Q: What surface of the target does this binder cover?

A: It covers a run of beta strand and the helices and loops around it, on the RNase H type-2 domain of ribonuclease HIII from Exiguobacterium sibiricum. The binder is a nanobody. Every structure and binding effect here is computed, not measured.

Q: I have both sequences, numbered sequentially along each chain rather than by an antibody scheme.

Target: WSVVGSDEVGKGDFFGPLVVVAAYVDKTKIELVRELGVRDSKNVSDPEIRTIARDLHAVIPYEYRILHNPDYNRMQRTMTQGKMTALLHNSALNGLLTRLDEPPQAILIDQFAEKAVYYKHLSGETNQVKDNVYFSTKAEGIHVAVAAASILARAIFLKEMDQLSRQTGTEIPKGAGAKVDQVAASLLLRYGPERLQEWTKYHFANTKKAEALAKK

Starting nanobody: EVQLVESGGGVVQPGGSLRLSCAASGFSFYHNQMYWYRQAAGIERELIASIGEFDGTEYVKSVKGRFTISRDNSENTMYLQMNSLRAEDTGLYYCATVNFRGLSFTGPYHWGQGTLVTVSS

Predicted starting complex, target first:
Amino acid sequence: WSVVGSDEVGKGDFFGPLVVVAAYVDKTKIELVRELGVRDSKNVSDPEIRTIARDLHAVIPYEYRILHNPDYNRMQRTMTQGKMTALLHNSALNGLLTRLDEPPQAILIDQFAEKAVYYKHLSGETNQVKDNVYFSTKAEGIHVAVAAASILARAIFLKEMDQLSRQTGTEIPKGAGAKVDQVAASLLLRYGPERLQEWTKYHFANTKKAEALAKK
Amino acid sequence: EVQLVESGGGVVQPGGSLRLSCAASGFSFYHNQMYWYRQAAGIERELIASIGEFDGTEYVKSVKGRFTISRDNSENTMYLQMNSLRAEDTGLYYCATVNFRGLSFTGPYHWGQGTLVTVSS
Repeated sequence: WSVVGSDEVGKGDFFGPLVVVAAYVDKTKIELVRELGVRDSKNVSDPEIRTIARDLHAVIPYEYRILHNPDYNRMQRTMTQGKMTALLHNSALNGLLTRLDEPPQAILIDQFAEKAVYYKHLSGETNQVKDNVYFSTKAEGIHVAVAAASILARAIFLKEMDQLSRQTGTEIPKGAGAKVDQVAASLLLRYGPERLQEWTKYHFANTKKAEALAKK
Repeated sequence: EVQLVESGGGVVQPGGSLRLSCAASGFSFYHNQMYWYRQAAGIERELIASIGEFDGTEYVKSVKGRFTISRDNSENTMYLQMNSLRAEDTGLYYCATVNFRGLSFTGPYHWGQGTLVTVSS
């Protein structure tokens, strides 16, 4: 089957953007995409992600959206991350579909919300992608297009994290754990709260934890 | 503030060439997908080319093989090299990127002012 797959990276990361990719894999290219090393992204190392993504962009059409931290924080004032994610998926899907010669046989979204909730988030959008759309929490195992989207999204996220590390002069950790709190506290002391907002999803609990650590 | 400024438009004879430029500021140029659109009189804007992460390029059929999109990330500038121009290529050419300002993603692109290309003898 010729399928468009979409996935997101960065939802649980205090530092860095929210990234969504929509990728199209024509049925005649499925074996080539597998030969490039495309598989469940959880089983792919960061260096390998970068290599596979480089090869993928030469082989398949894809569309991506990067919601950088300043825009994320502005939008967060009026909407949830779940709504932001739905809007980004719909935007990337719309962009990709306008570039395809033929409609895909299916669109498979890596499920982050129930189908009804996803479409409720989109209710204000005039161009909603609804035809042949399926949701699955194990979408990477169903079709390689979702695994390809996942790898591309993770590669883009890693490049953004590299940029943040250069801008801050500090190796920026992924996730939202205790190490993230400690790095955030050091950046808060060094650069102040306005600059920290440029690099973080500021509404995360990590902000308050970092503030508390900085007072010690 | 996202700003896109197109330049390089002009009058050219059929079969001629032009190179358009798009100077960008106010966003992460390196990582964003960038687009060229054109608008002929009385017609909606149409996507003609895009360039994305890892310098992947896509073209609509009507320009493929004649137009080349490229970018210079060190100068935050995207280009459109247009060769073998035809009368139907006449129109206002816009560069675009996705704009996430506001409460809705409807029509999410941020647009420049456009640069006019006229192909006539």

How do they meet?

A: In CDR1, binder H31, Q33 and Y35 hydrogen bond to the target strand from E63 to R65. In CDR2, binder E53 and F54 lie against target K159, while binder E58 pairs with target R99. In CDR3, binder F100 and F105 together cover target L67, M75, L87 and L88. Each mutant is compared with the parent sequence, meaning the best design so far.

Q: What does Y35R do?

A: Predicted affinity is lower. Binder Y35 hydrogen bonds to target E63 and R65. Arginine might suit the glutamate but be repelled by its positive neighbour, although the mutant has no reliable pose to confirm this.

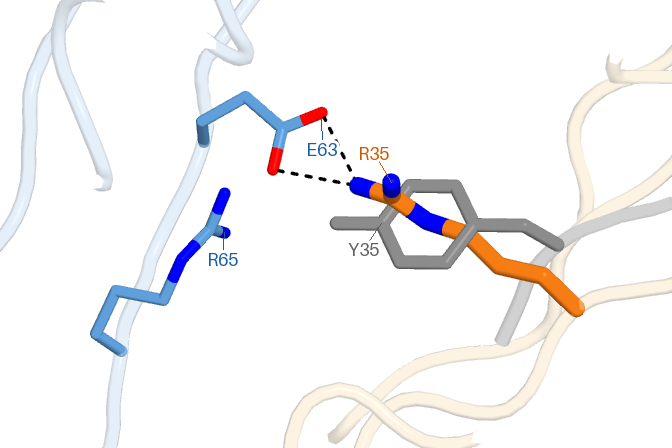
Y35R is shown near target E63 and R65, with the old side chain gray, the new one orange and target residues blue. Each close-up shows one of several predicted models, with close polar atoms joined by dashes; the description keeps to bonds found in a majority of the models.

Q: And F54R/T106N?

A: The pair is predicted to be deleterious. Binder F54 rests against target H57, Y62 and K159, and binder T106 in CDR3 hydrogen bonds to target E125. Trading a packed ring for a charge could be costly, but the new pose is uncertain and the two effects cannot be separated.

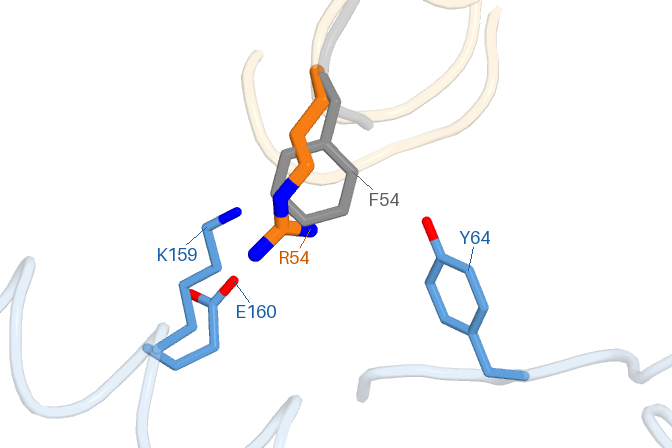
F54R is shown near target Y64, K159 and E160, with the old binder overlaid on the new pose.

Q: How does Y35D/S104R fare?

A: It is expected to be a weaker binder. Binder S104 in CDR3 has no stable target contact, while Y35D puts a short acid in place of a partner of target E63. Repulsion is plausible, though the mutant cannot be placed with confidence.

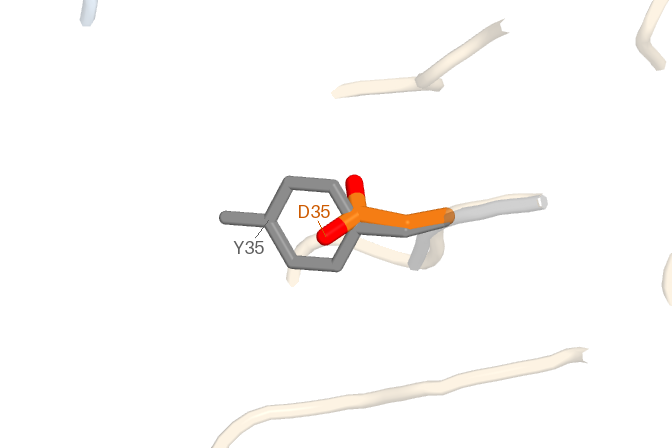
Y35D is shown with the old binder overlaid on the new pose and no target residue near enough to draw.

Q: What about Q33Y?

A: This substitution is predicted to be deleterious. Binder Q33 hydrogen bonds to target E63, R65 and the backbone of Y64. Its amide can both donate and accept, in a geometry that a bulky tyrosine probably cannot copy. The new contacts are unresolved.

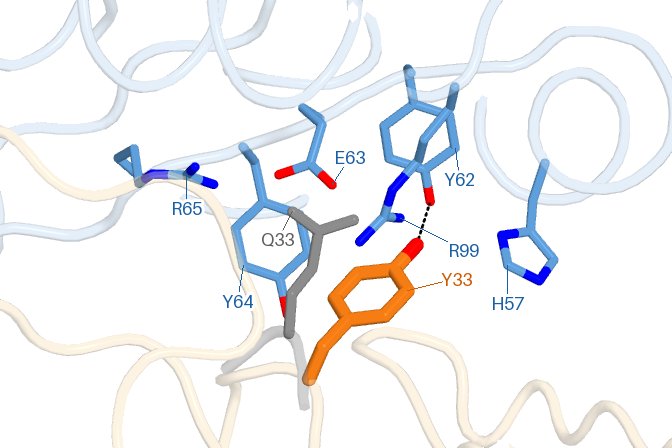
Q33Y is shown among target H57, Y62, E63, Y64, R65 and R99.

Q: What happens with Q33I/T106S?

A: It is predicted to be neutral, so the parent sequence stays. Isoleucine cannot make the side-chain hydrogen bonds of binder Q33, while serine keeps a hydroxyl that might reach target E125. With no dependable pose, the contacts do not explain this tolerance.

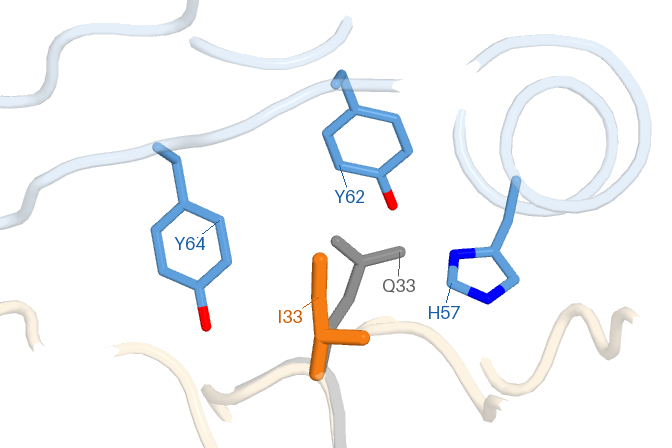
Q33I is shown near target H57, Y62 and Y64, with the old binder overlaid on the new pose.

Q: And H31Y/F100Y?

A: Predicted affinity is lower. Binder H31 hydrogen bonds to target E160, and binder F100 sits against target R65, L67 and L88. One substitution adds bulk and the other brings a hydroxyl toward leucines. Either could hurt, and the mutant's placement is uncertain.

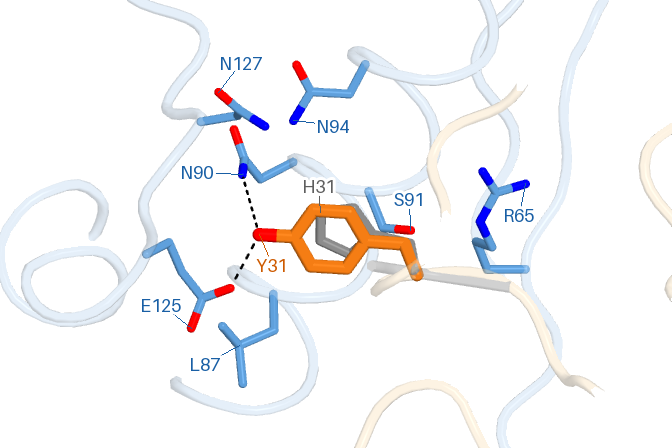
H31Y is shown near target R65, L87, S91 and E125, with the old binder overlaid on the new pose.

Q: What is the effect of S28T/F54L?

A: This mutant is expected to be a weaker binder. Binder S28 in CDR1 makes no lasting contact, and F54L removes the ring lying against target H57, Y62 and K159. No trustworthy pose emerges, so the cause remains open.

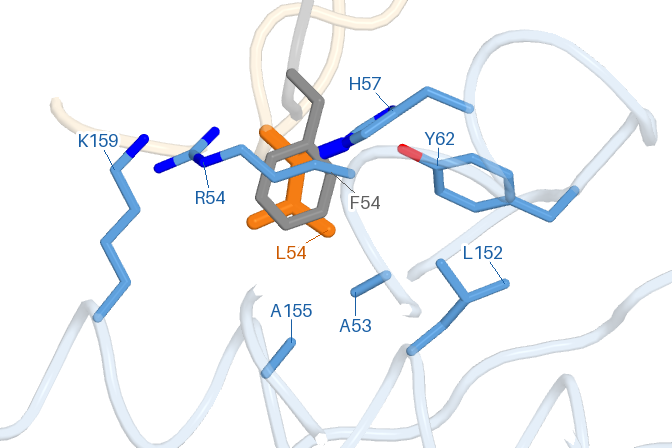
F54L is shown near target H57, Y62, A155 and K159.

Q: How about H31S/N32A?

A: Predicted affinity is higher, and this becomes the parent sequence. Binder S31 keeps the backbone hydrogen bond to target Y64 but gives up the histidine's contacts with target E160. Binder N32 only grazes target Y64 and H68, whereas A32 bonds to that tyrosine through its backbone. Binder Y30 also gains contacts with target E160 and Q163. Smaller side chains may let CDR1 settle against the strand, though neither substitution can be credited alone.

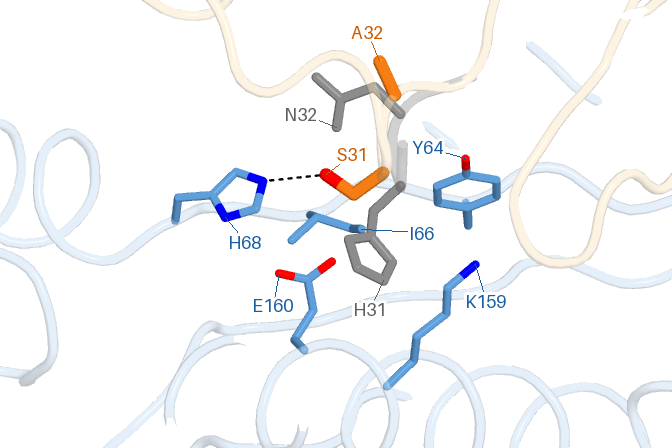
H31S/N32A is shown with target Y64, I66, H68, K159 and E160.

Q: What does V98P/R101A do?

A: The pair is predicted to be neutral and is not kept. In CDR3, proline leans on target R65 as valine does, while alanine loses the salt bridge from binder R101 to target D71. Binder Y30 also loses contacts, but gains elsewhere, such as binder F100 reaching target L87, may compensate.

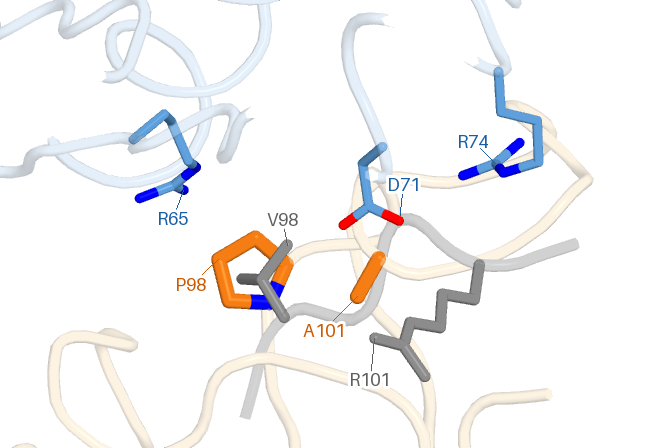
V98P/R101A is shown with target R65, D71 and R74.

Q: And S31F/F105I?

A: Predicted affinity is far lower. A large ring replaces binder S31 beside target Y64, and a beta-branched side chain replaces binder F105 on target M75, L87 and L88. Crowding at one site and poorer packing at the other are both possible, but the pose is too uncertain to tell.

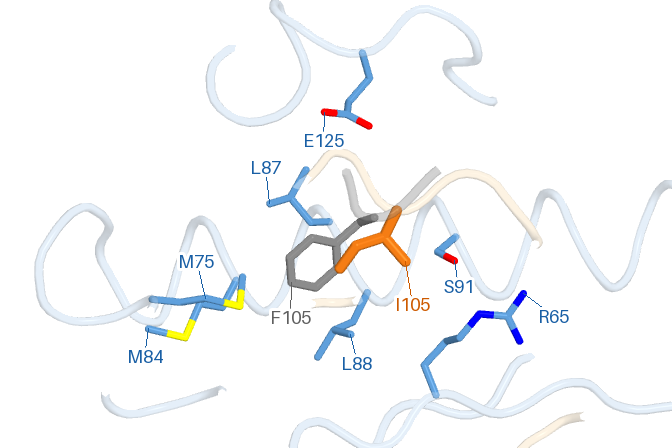
F105I is shown near target M75, M84, L87 and L88.

Q: What about F105L?

A: Predicted affinity is essentially unchanged, and the parent sequence stays. Leucine keeps the ring's contacts with target M75, L87 and L88 and adds target L67 and M84. This greasy patch apparently does not require an aromatic partner.

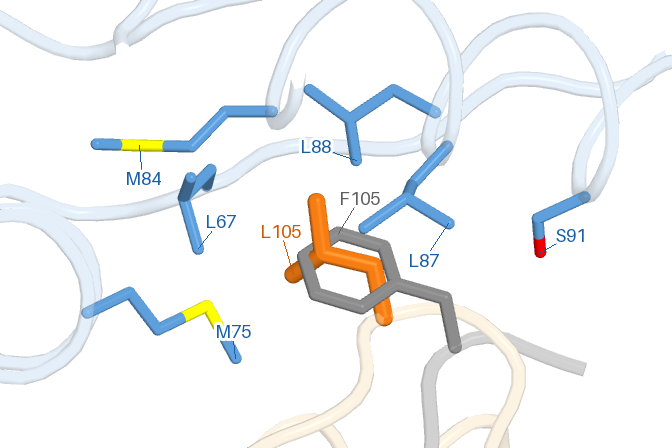
F105L is shown with target L67, M75, M84, L87, L88 and S91.

Q: How does F100W compare?

A: It is predicted to be neutral and is not carried forward. Tryptophan retains the contacts with target R65, L67, R74 and L88, reaches target M75, and hydrogen bonds to the backbone of target I66. There seems to be room for the larger ring, but extra contacts need not raise predicted affinity.

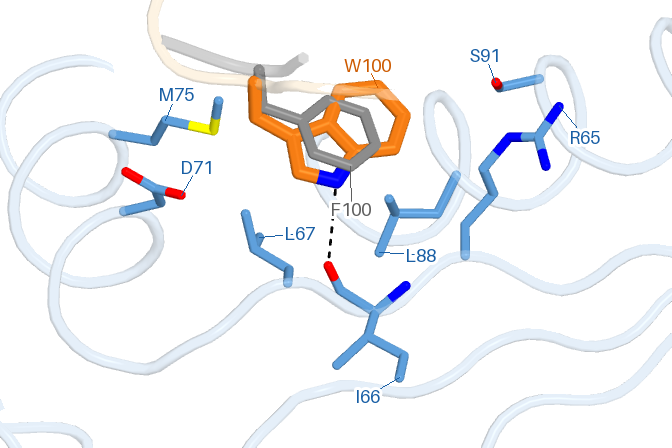
F100W is shown near target R65, I66, L67, M75 and L88.

Q: What happens with S31M?

A: The mutant is expected to be a weaker binder. Methionine keeps the backbone bond to target Y64 and reaches target I156 and K159. However, binder Y30, A32 and Q33 lose contacts with target E160, Y64 and E63, respectively. The longer side chain seems to gain its own packing at its neighbours' expense.

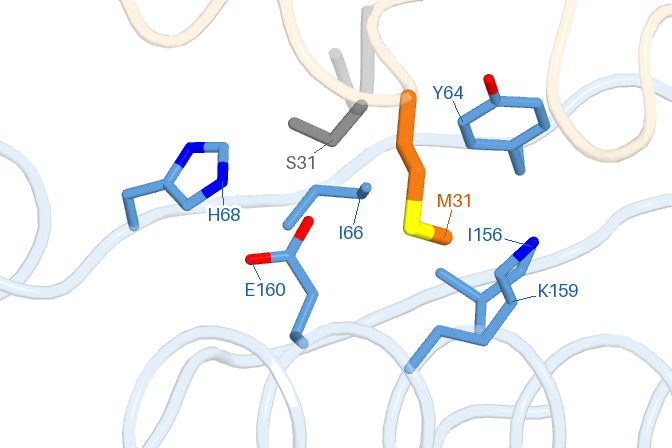
S31M is shown near target Y64, I156, K159 and E160.

Q: And G52D?

A: Predicted affinity is slightly higher, and the substitution joins the parent sequence. Binder G52 in CDR2 hardly reaches target Y64. Aspartate hydrogen bonds to target Y62 and nestles against both tyrosines, while binder Q33 gains a bond to the backbone of target Y62. A short polar side chain may be filling unused space.

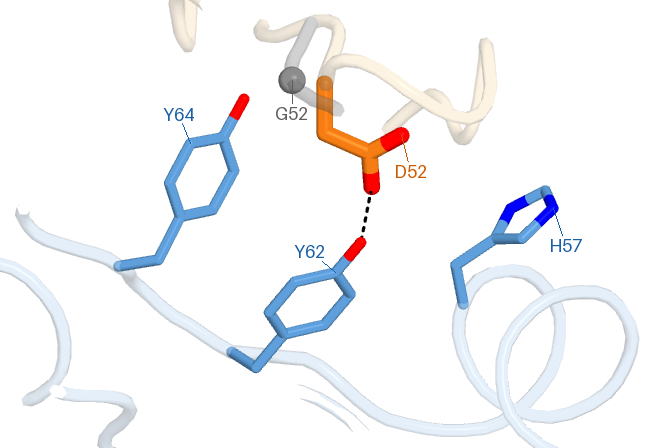
G52D is shown with target H57, Y62 and Y64.

Q: What is the effect of S28P?

A: It is predicted to be neutral, so binder S28 stays. Proline rests on target H68, which serine only brushes. Other changes may cancel out: binder K61 gains a salt bridge to target D101, for example, while binder A32 loses its bond to target Y64.

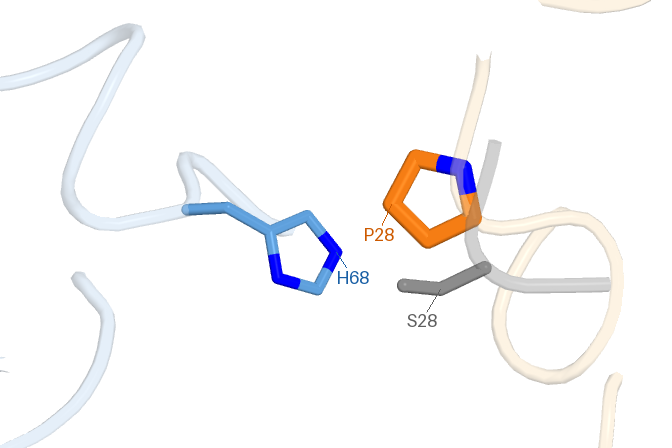
S28P is shown beside target H68.

Q: What does Q33I/T106S do in the current parent sequence?

A: Here it is predicted to be strongly deleterious. Binder Q33 now hydrogen bonds to the backbone of target Y62 and Y64, which an isoleucine side chain cannot do, while binder T106 scarcely meets target E125. That points toward Q33I, though no reliable pose confirms it. The same pair is predicted to be neutral in the starting nanobody, so tolerance can depend on the surrounding sequence.

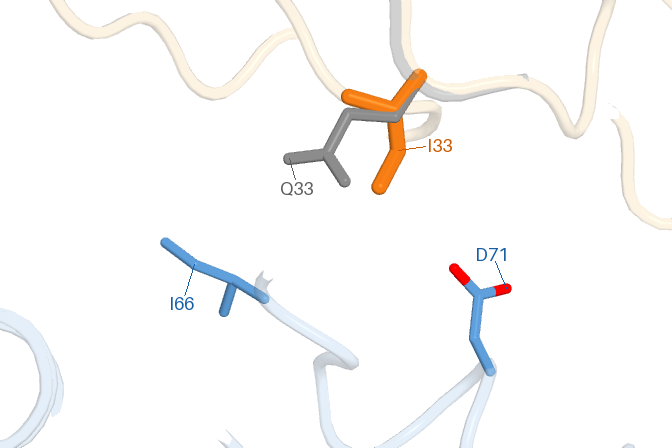
Q33I is shown near target I66 and D71, with the old binder overlaid on the new pose.

Q: How about R101Y?

A: Predicted affinity is lower. In this parent sequence, binder R101 only skims target D71 and R74. Tyrosine gains a backbone hydrogen bond to target R74, but binder Q33 and Y35 lose packing against target E63, as does binder framework residue L47 against target R99. The nanobody may shift toward its CDR3 side at a cost elsewhere.

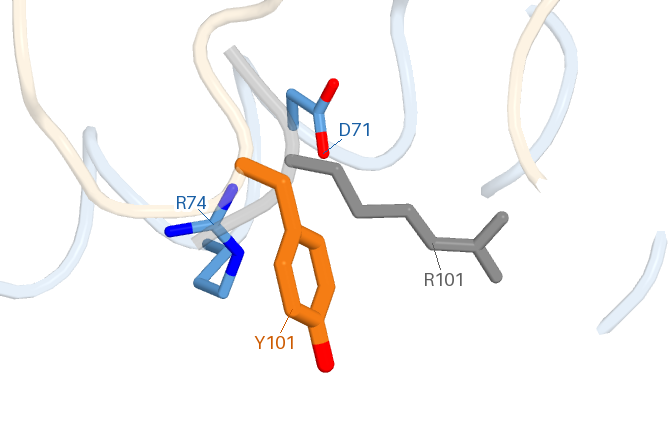
R101Y is shown with target D71 and R74.

Q: And F54L/E58F?

A: The pair is predicted to be strongly beneficial and is carried forward. Binder L54 gives up the ring's contacts with target H57, keeps target A155 and I156, and adds target Y62 and K159. Binder F58 lies against target R99, replacing the glutamate's salt bridge there and its contact with target P61. Binder S50 also gains a hydrogen bond to target R99.

Leucine may fit well between strand and helix, and a ring against arginine can be worth more than an exposed salt bridge. Still, neither substitution is isolated, and predicted affinity is lower when F54L accompanies S28T in the starting nanobody.

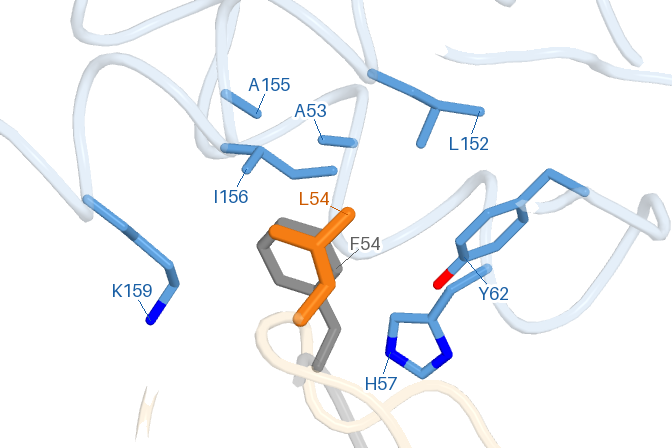
F54L is shown near target H57, Y62, A155, I156 and K159.

Q: What happens with D52N/V98I?

A: It is expected to be a much weaker binder, so the parent sequence stays. Binder N52 keeps the aspartate's contacts with target Y62 and Y64, and binder I98 still meets target R65, so local contacts do not explain the drop. Binder S31 and A32 do lose their backbone bonds to target Y64, suggesting that the lost charge, the added bulk or both unsettle CDR1.

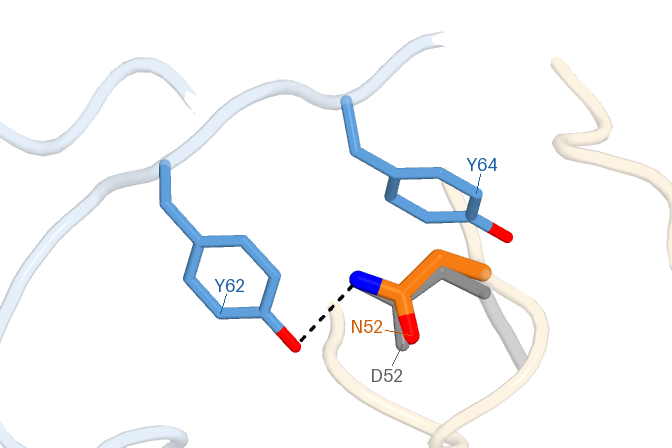
D52N is shown with target Y62 and Y64.

Q: Which design comes out best overall?

A: The one carrying H31S/N32A/G52D/F54L/E58F. Its predicted affinity is far higher than the starting nanobody's, and its interface is modelled with confidence.

Its sequence is: EVQLVESGGGVVQPGGSLRLSCAASGFSFYSAQMYWYRQAAGIERELIASIDELDGTFYVKSVKGRFTISRDNSENTMYLQMNSLRAEDTGLYYCATVNFRGLSFTGPYHWGQGTLVTVSS

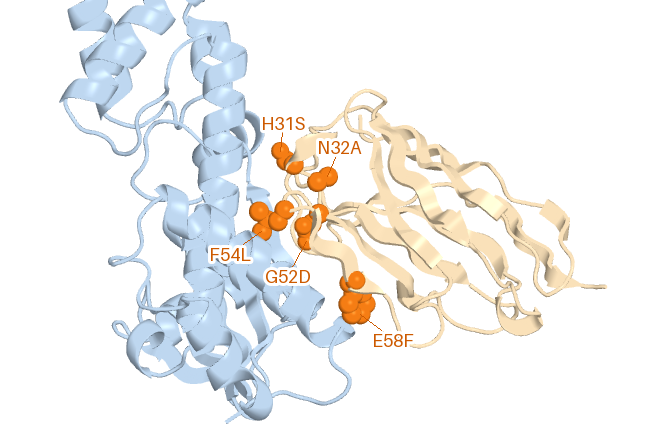
The whole final complex is shown with the target pale blue, the binder pale orange and side chains that differ from the start as orange spheres.

Q: So what does this target want from a binder?

A: The predictions favor hydrogen bonds along the target strand from Y62 to R65, with hydrophobic packing on either side. On the binder, that means small residues at 31 and 32 whose backbones reach target Y64, glutamine at 33 and tyrosine at 35 against target E63, and, by a slight margin, aspartate at 52 for target Y62.

They also favor binder L54 against target Y62, A155, I156 and K159, together with binder F58 on target R99. Binder positions 100 and 105 cover the patch around target L67, M75, L87 and L88 with large hydrophobic side chains. Phenylalanine serves at both, and F100W and F105L are each predicted to be neutral.

The predictions disfavor bulk at binder position 31, tyrosine at 33 or 101, and charge at 35, as well as Q33I/T106S and D52N/V98I in the improved designs. A new contact tends not to pay when it loosens the binder's modelled hold on the target strand.